The target is ENF21_03870, a UPF0102 family protein from Bacteroidota, and the sequence used here may be just one domain of it. The binder is a nanobody of 120 residues.

Target sequence: MAGSGKHDNKKSTEAGRYGEELAATHLCNKGYRILERNWHDRHREIDIIAVKGDTLVFVEVKTRRSDSPELPFESITPRKQRLLVEAAHCYIEKTGIDLKARFDVISVICHPNRNEIDHIEDAIYPDILS

Starting nanobody: QVQLQESGGGLVQAGGSLRLSCAASGSIRPPLYMGWYRQAPGKQRELVAHSFNLGGTNYADSVKGRFTISRDNAKNTVYLQMNSLKPEDTAVYYCNALVYLPTKSIGDYWGQGTQVTVSS

Predicted complex (target, then binder):
């Protein structure tokens, strides 16, 4: 019997899905090759995993509407940054890819008749505490 | 050395079907990415469909519902089932793969292409 069971994971809002599509298109237009989208391992998730050259890039996409008071980068807390780094580690272990890793943020602001994309390369630095 | 070999192209009437195959030889691990692109005369190469190693697929809007990509990792092969073909689908179809190489780098490989011609 073909399973048509309900998705267990709730998707982000329609705006969030649209923003992620815009981010993916932006990355492709800039010469990135996308390897995964909406990657999950248990509670770990990564919005976009890509490569450019020999650099493995983990991307967090933040979407908001133009009337939102939130600044594009403010919602990336230290806790969320740590979770992204942990998720990236899991992905690397599963795939065995041994490339330099980079963590980017793409902020998408959705206006009624246009969208703004701000791509911040190397936006998250993992702690180097031993 | 990784090499890609396409097959399954040809001439077909509108409304017909074709199945393209692309086999990646020389890769010990499944490619991280395999996809189909196409290029019609005088146009830029465009994405048709792709399959990520861990199971995701995506399609160009122009082919959604008509084309299906599938992947056999045991054979390092990707397939493109093309149904309800239209004259606008006429193009050279190229296979593309991204492979993690023993040199700790990403190889980007393209096939030679296979012609698909859809007559009205």
């Amino acid at each position: 019997m073909a399973g048509s069971g309900k998705h267990d994971n709730k998707k982000s809002t329609e705006a969030g899905r649209y923003g992620e599509e815009l981010a993916a298109t932006h990355l492709c237009n800039k010469g990135y090759r996308i390897l995964e989208r909406n990657w999950h391992d248990r509670h770990r998730e990564i919005d976009i995993i890509a490569v450019k050259g020999d650099t493995l890039v983990f991307v967090e996409v933040k979407t908001r509407r133009s009337d939102s008071p939130e600044l594009p980068f403010e919602s990336i807390t230290p806790r969320k940054q740590r979770l992204l780094v942990e998720a990236a580690h899991c992905y690397i272990e599963k795939t065995g890819i041994d490339l330099k890793a980079r963590f980017d943020v793409i902020s998408v602001i959705c206006h009624p008749n246009r969208n703004e994309i701000d791509h911040i390369e190397d936006a998250i630095y993992p702690d180097i505490l031993s | 050395q990784v090499q890609l070999q396409e097959s399954g192209g040809g001439l077909v009437q509108a409304g017909g079907s074709l199945r393209l195959s692309c086999a990646a030889s020389g890769s010990i691990r499944p490619p991280l990415y395999m996809g189909w692109y196409r290029q019609a005369p005088g146009k830029q190469r465009e994405l048709v469909a792709h399959s990520f190693n861990l199971g995701g697929t995506n399609y160009a809007d122009s082919v959604k519902g008509r084309f299906t990509i599938s992947r056999d990792n045991a054979k390092n092969t990707v397939y493109l089932q093309m149904n309800s073909l239209k004259p606008e689908d006429t193009a050279v179809y190229y296979c593309n793969a991204l492979v993690y190489l023993p040199t700790k780098s990403i190889g980007d490989y393209w096939g030679q292409g296979t012609q698909v011609t859809v007559s009205s």

The site takes in strand residues of the target (Arg33 to Arg37, Trp39 and Val51), helical residues including Tyr91, Lys94 and Thr95, and a loop from Gly96 to Leu99. Numbering runs sequentially along each chain and follows no antibody scheme. Every structure and every change in binding described here is computed, not measured. Each mutant is made from, and compared with, the best design so far, called the parent.

## Mutant 1: Y33L

Y33L leaves computed binding about where it was. The binder's Tyr33, in CDR1, only grazes target Arg33 and Ile34, and leucine does the same. The aromatic ring appears to offer nothing here that a smaller hydrophobic side chain cannot. The starting design remains the parent.

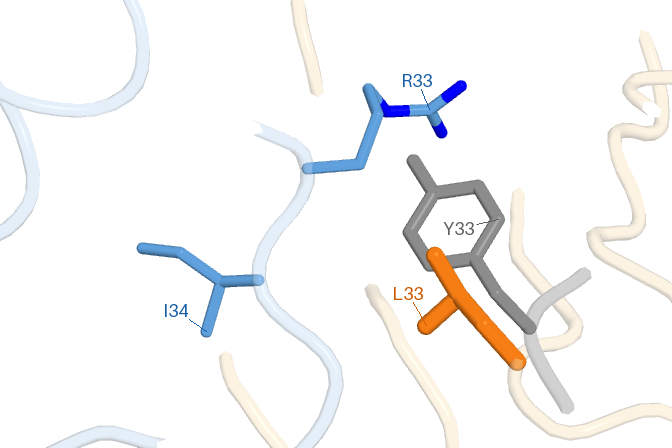
Y33L beside target Arg33 and Ile34, with the old side chain in gray, the new one in orange and target residues in blue. These views use one predicted model apiece and draw its polar contacts as dashes; the description keeps to bonds found in a majority of the models.

## Mutant 2: R29H

With R29H, computed binding holds steady. Arg29 in the binder's CDR1 brushes target Thr95 and Gly96, while the shorter histidine makes no lasting contact. So faint a touch seems to cost little when it goes. The swap is not kept.

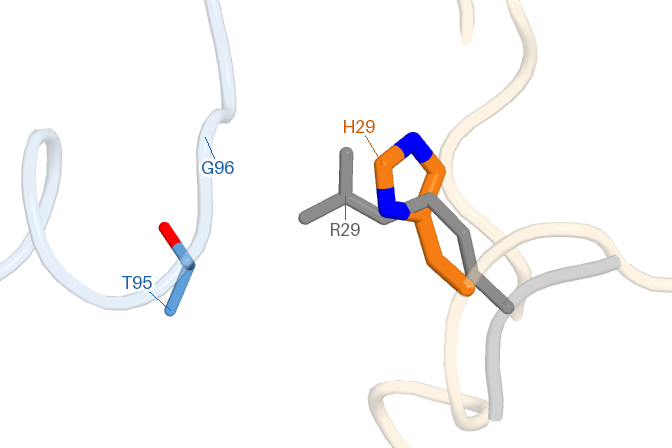
R29H with target Thr95 and Gly96.

## Mutant 3: N96S

Computed binding goes down with N96S. Asn96 in the binder's CDR3 hydrogen bonds to target Arg33, and serine, probably too short to reach, has no stable contact.

The changes spread further. Binder Leu98 gains packing against target Leu35, but binder Leu54 comes away from target Glu36, Lys104 stops packing against target Asp98, and Ile106 loses a backbone hydrogen bond to target Asp54. The drop may therefore reflect a shifted pose as much as one missing bond. Asn96 stays.

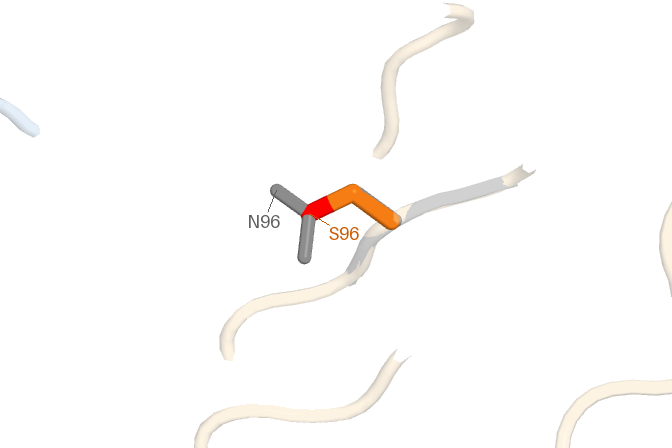
N96S, with the old binder laid onto the new pose and no target residue near enough to be drawn.

## Mutant 4: L32N

L32N sends computed binding down sharply. In the parent, Leu32 of CDR1 rests against target Leu35 and Ile97, forming a small hydrophobic cluster. The mutant cannot be placed on the target with confidence, so its contacts are unknown. Asparagine is close to leucine in size, which suggests that the trouble is a polar amide facing a greasy patch. Leu32 is retained.

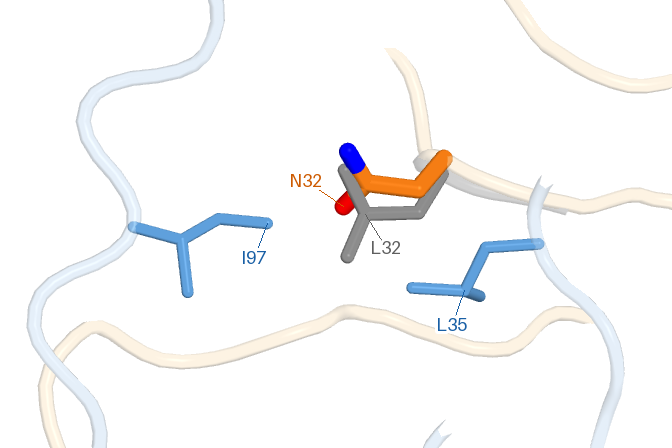
L32N with target Leu35 and Ile97, the mutant laid onto the parent's pose.

## Mutant 5: N53A

For N53A, computed binding goes up. Both asparagine and alanine at this CDR2 position make only glancing contact with target Glu36, so the contacts do not explain the gain. One possibility is that the smaller side chain helps the loop settle against the target's strand. This mutant becomes the parent.

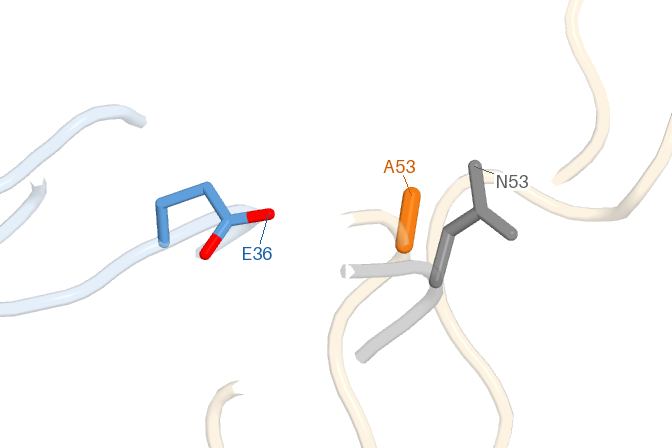
N53A next to target Glu36.

## Mutant 6: Y33R+K104R

Together, Y33R+K104R bring computed binding up. In CDR1, the binder's new Arg33 hydrogen bonds to the backbone of target Ile34, which tyrosine only skimmed. In CDR3, Arg104 keeps the salt bridge that lysine made with target Asp98, and also packs against that residue and hydrogen bonds to its backbone. Elsewhere, binder Tyr100 gains contact with target Gly96, and binder Asn96 gives up its bond to target Arg33.

Arginine's long reach and several hydrogen bond donors plausibly suit both places, but this mutant alone cannot divide the credit. Both swaps join N53A in the new parent.

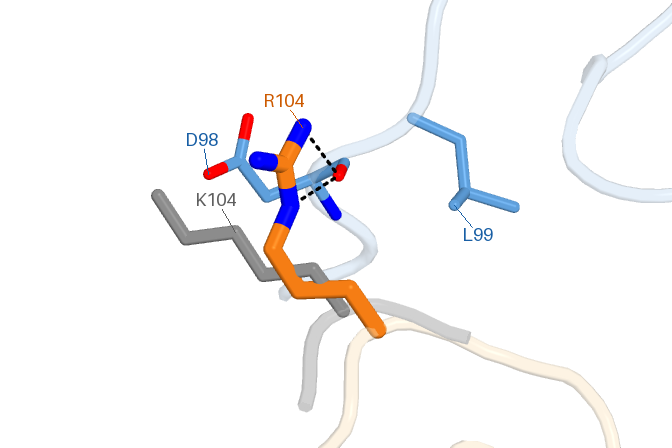
K104R with target Asp98 and Leu99.

## Mutant 7: F52M

F52M makes no real difference to computed binding. Phe52 in the binder's CDR2 lies along the target from Ile34 to Arg37. Methionine covers the same stretch except for Arg37, and binder Arg29 picks up contact with target Gly96. A long, flexible hydrophobic side chain can apparently stand in for the ring. The parent keeps Phe52.

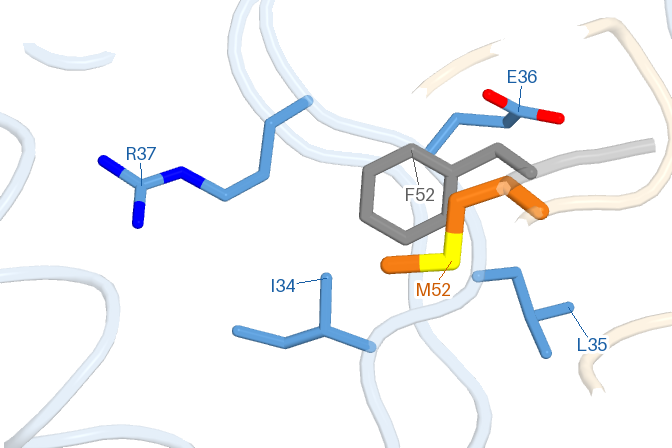
F52M along target Ile34, Leu35, Glu36 and Arg37.

## Mutant 8: I106V

Computed binding is essentially unchanged by I106V. Ile106 in the binder's CDR3 leans on target Val51. Valine preserves that contact, and adds packing and a backbone hydrogen bond with target Arg33. Either branched hydrophobic residue seems to fit, and the added contacts bring no clear benefit. Ile106 remains.

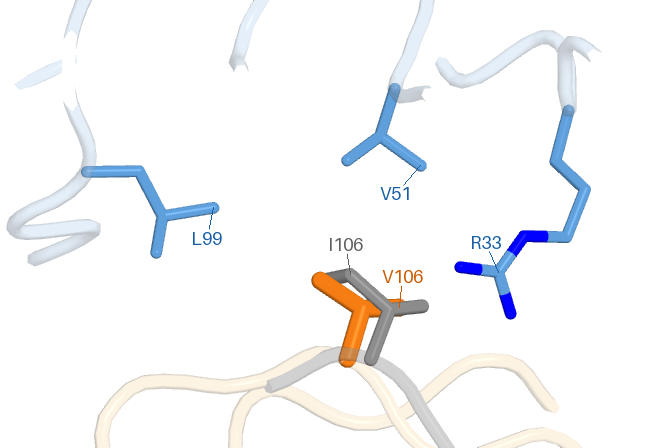
I106V among target Arg33, Val51 and Leu99.

## Mutant 9: F52I+L54Y

F52I+L54Y takes computed binding a long way down, and no reliable pose emerges. Both swaps fall in CDR2, where the parent's Phe52 covers target Ile34 to Arg37. Its Leu54 makes a backbone hydrogen bond to target Glu36 and sits against target Trp39, Tyr91 and Lys94.

Isoleucine branches close to the backbone and may lie poorly along the strand, or tyrosine's hydroxyl may find no room or partner. Either swap or both could be responsible, and neither is kept.

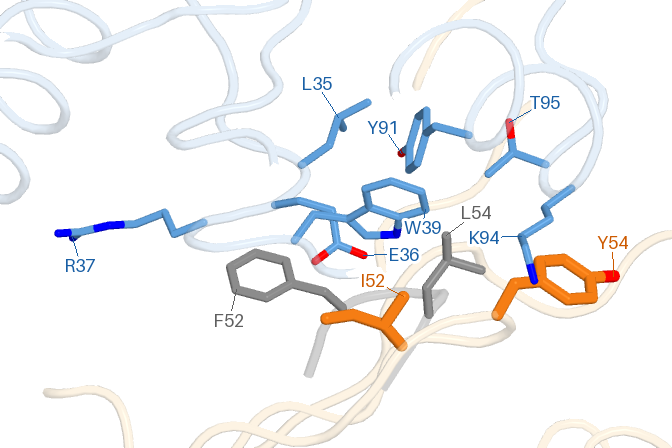
F52I+L54Y with target Leu35, Glu36, Arg37, Trp39, Tyr91, Lys94 and Thr95.

## Mutant 10: R33G+Y100T

Under R33G+Y100T, computed binding goes down steeply. Glycine loses the bond from binder Arg33 to the backbone of target Ile34. In CDR3, Tyr100 had spread over the target loop from Gly96 to Leu99 and hydrogen bonded to the backbone of Asp98, whereas threonine just reaches Ile97. Binder Leu32 also slips off target Thr95.

New hydrogen bonds from binder Tyr37 and Asn96 to target Arg33 do not compensate. Shrinking two large side chains probably strips away too much interface, though the share of each is unknown. The parent is unchanged.

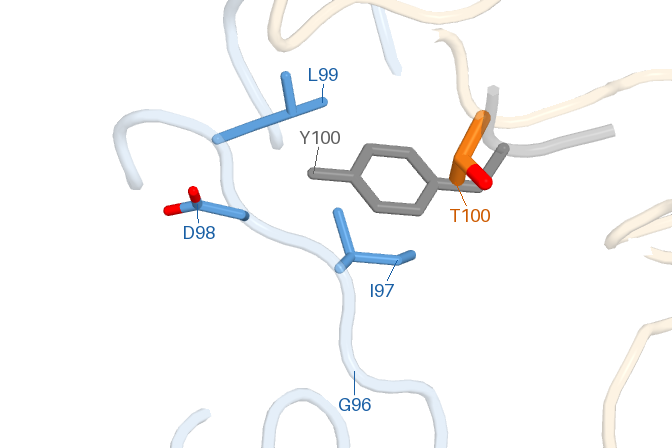
Y100T with target Gly96, Ile97, Asp98 and Leu99.

## Mutant 11: L98M

L98M moves computed binding down. Leu98 in the binder's CDR3 packs against target Arg33, and so does methionine, leaving no change in contacts to account for the result. Leucine's compact, branched shape may simply fit better than a flexible straight chain. Leu98 stays.

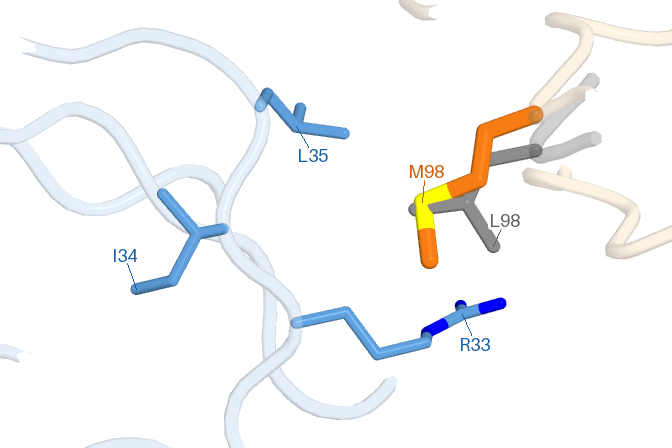
L98M near target Arg33, Ile34 and Leu35.

## Mutant 12: Y100F

After Y100F, computed binding stays level. Phenylalanine covers target Gly96 to Leu99 just as the binder's tyrosine does, but the hydrogen bond to the backbone of target Asp98 disappears. This suggests that ring packing is the main contribution and the hydroxyl is dispensable. With nothing gained, the parent keeps Tyr100.

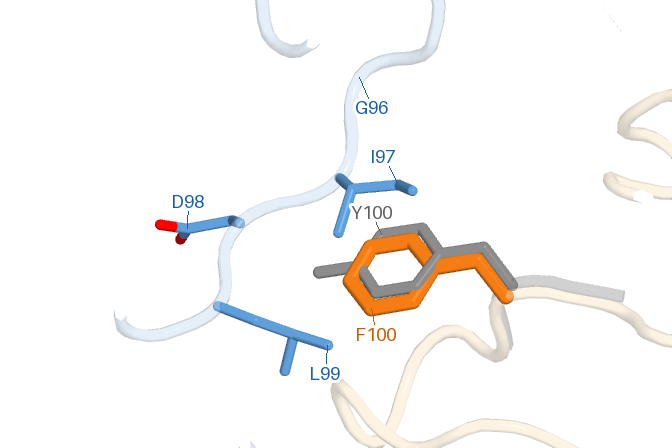
Y100F over target Gly96, Ile97, Asp98 and Leu99.

## Mutant 13: L98K

Computed binding goes far down with L98K, and the mutant has no dependable pose. Lysine puts a positive charge where binder Leu98 lay against target Arg33, which is itself positive. Repulsion and the cost of burying a charge are likely causes. Since neutral methionine also falls short, this position seems sensitive to shape as well as charge. The swap is dropped.

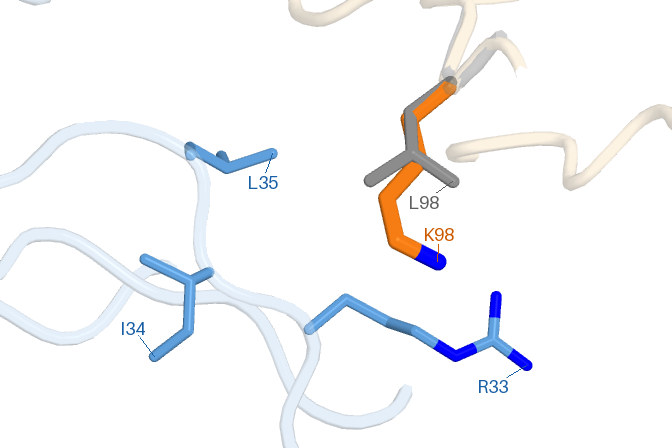
L98K with target Arg33, Ile34 and Leu35, the mutant laid onto the parent's pose.

## Mutant 14: F52H+D108A

F52H+D108A pulls computed binding down heavily, leaving the placement of the binder uncertain. Histidine puts a smaller, more polar ring where Phe52 covered target Ile34 to Arg37. Alanine removes the negative charge of Asp108 in CDR3, which only lightly touches target Arg33 in this parent but forms a salt bridge with it in the starting design. Poorer packing and lost attraction are both plausible, and they cannot be separated here. Neither swap is carried forward.

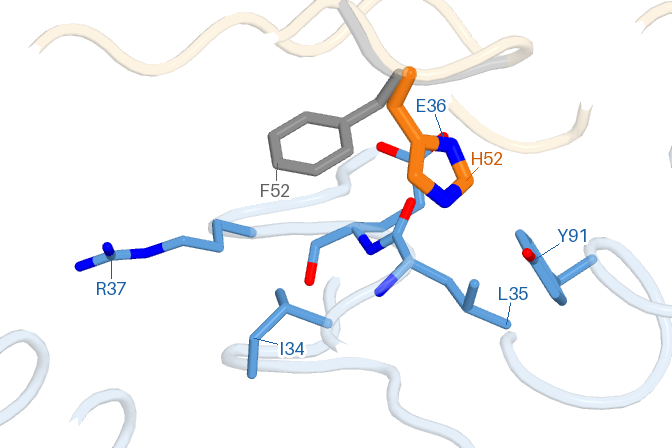
F52H with target Ile34, Leu35, Glu36, Arg37 and Tyr91, the mutant laid onto the parent's pose.

## Mutant 15: R33Y

R33Y, which restores the binder's original tyrosine, brings computed binding down. The hydrogen bond to the backbone of target Ile34 gives way to faint contact with target Arg33 and Ile34. Binder Asn96 regains its bond to target Arg33, but Leu54 loses touch with target Lys94, and Tyr100 with target Gly96.

Because Arg104 is still present, this mutant shows that the binder's Arg33 helps in its own right. The likely reason is a backbone hydrogen bond that neither tyrosine nor leucine makes. The arginine stays.

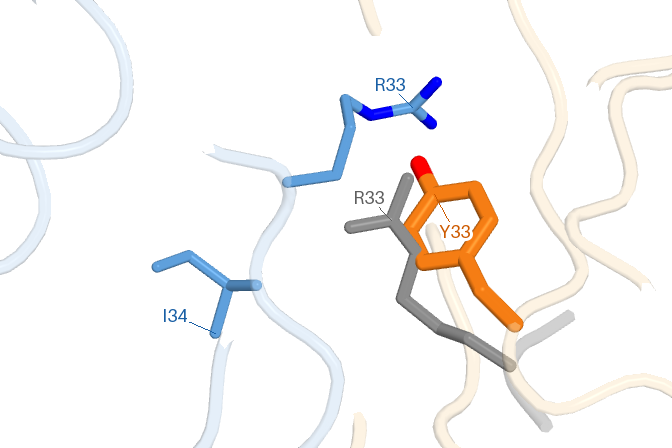
R33Y beside target Arg33 and Ile34.

## Mutant 16: L54F

Computed binding goes up with L54F. Phenylalanine in CDR2 keeps the backbone hydrogen bond to target Glu36 and leucine's packing against target Trp39, Tyr91 and Lys94, then extends that packing to Glu36 and Thr95. The larger ring probably fills this partly aromatic space between strand and helix more completely.

Ring size at position 54 is thus unlikely to be the whole explanation for F52I+L54Y, leaving the hydroxyl or the isoleucine as suspects. This mutant becomes the parent.

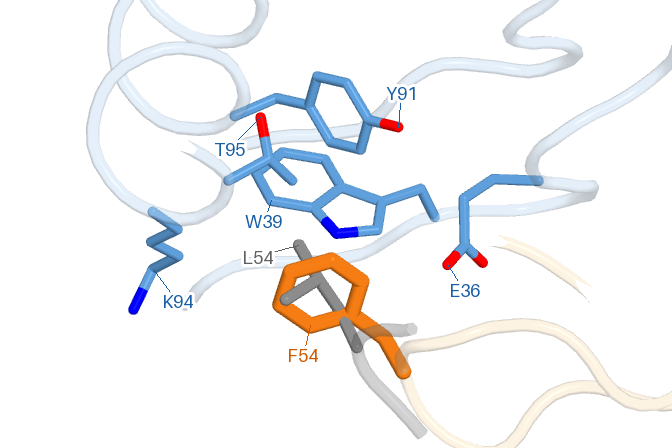
L54F among target Glu36, Trp39, Tyr91, Lys94 and Thr95.

## Mutant 17: R29Y

R29Y leaves computed binding much the same. In this parent, binder Arg29 hydrogen bonds to the backbone of target Thr95, while tyrosine merely brushes that residue. As with histidine earlier, the position appears to contribute little. Arg29 is kept.

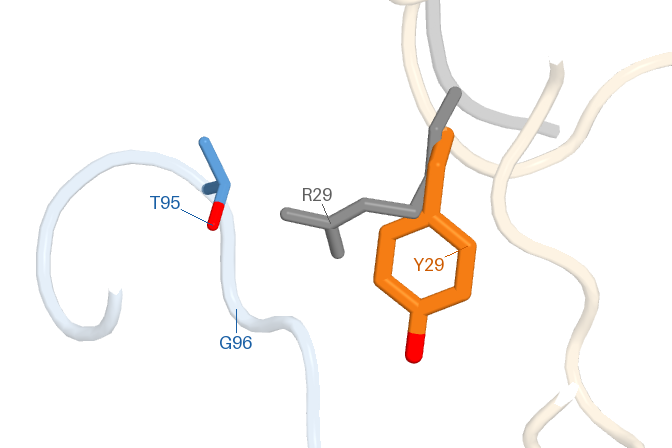
R29Y with target Thr95 and Gly96.

## What the target wants

The best design is mutant 16, which carries Y33R+N53A+L54F+K104R. Its computed binding is far above that of the starting nanobody, and its interface is predicted with confidence.

Final nanobody: QVQLQESGGGLVQAGGSLRLSCAASGSIRPPLRMGWYRQAPGKQRELVAHSFAFGGTNYADSVKGRFTISRDNAKNTVYLQMNSLKPEDTAVYYCNALVYLPTRSIGDYWGQGTQVTVSS

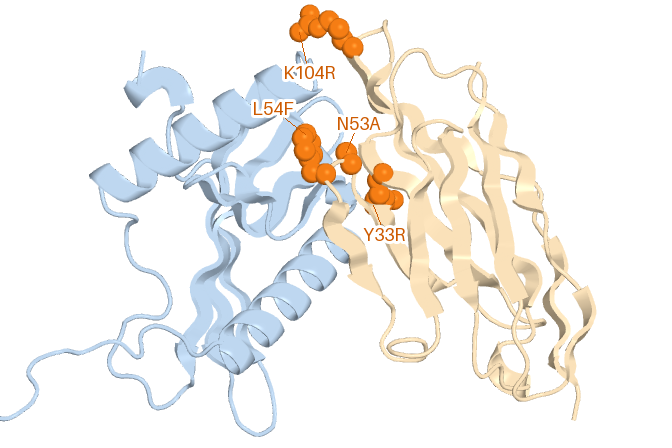
The whole final complex, with the target in pale blue, the binder in pale orange and side chains that differ from the start as orange spheres.

The predictions favor hydrophobic packing from all three binder loops. In CDR1, Leu32 covers target Leu35, Thr95 and Ile97. In CDR2, position 52 takes phenylalanine or methionine along target Ile34 to Arg37, alanine is preferred to asparagine at 53, and phenylalanine to leucine at 54, beside target Trp39 and Tyr91. In CDR3, the favored choices are leucine at 98 against target Arg33, an aromatic ring at 100 over the target loop, and isoleucine or valine at 106 against target Val51.

Among polar contacts, the best supported is the bond from binder Arg33 to the backbone of target Ile34. The best design also pairs Arg104 with target Asp98 and Asp108 with target Arg33, although neither was tested alone. Position 29 tolerates the swaps tried.

The predictions argue against a polar side chain at binder position 32, lysine or methionine at 98, and serine at 96. They also disfavor F52I+L54Y, R33G+Y100T and F52H+D108A as pairs, without showing which swap in each does the harm.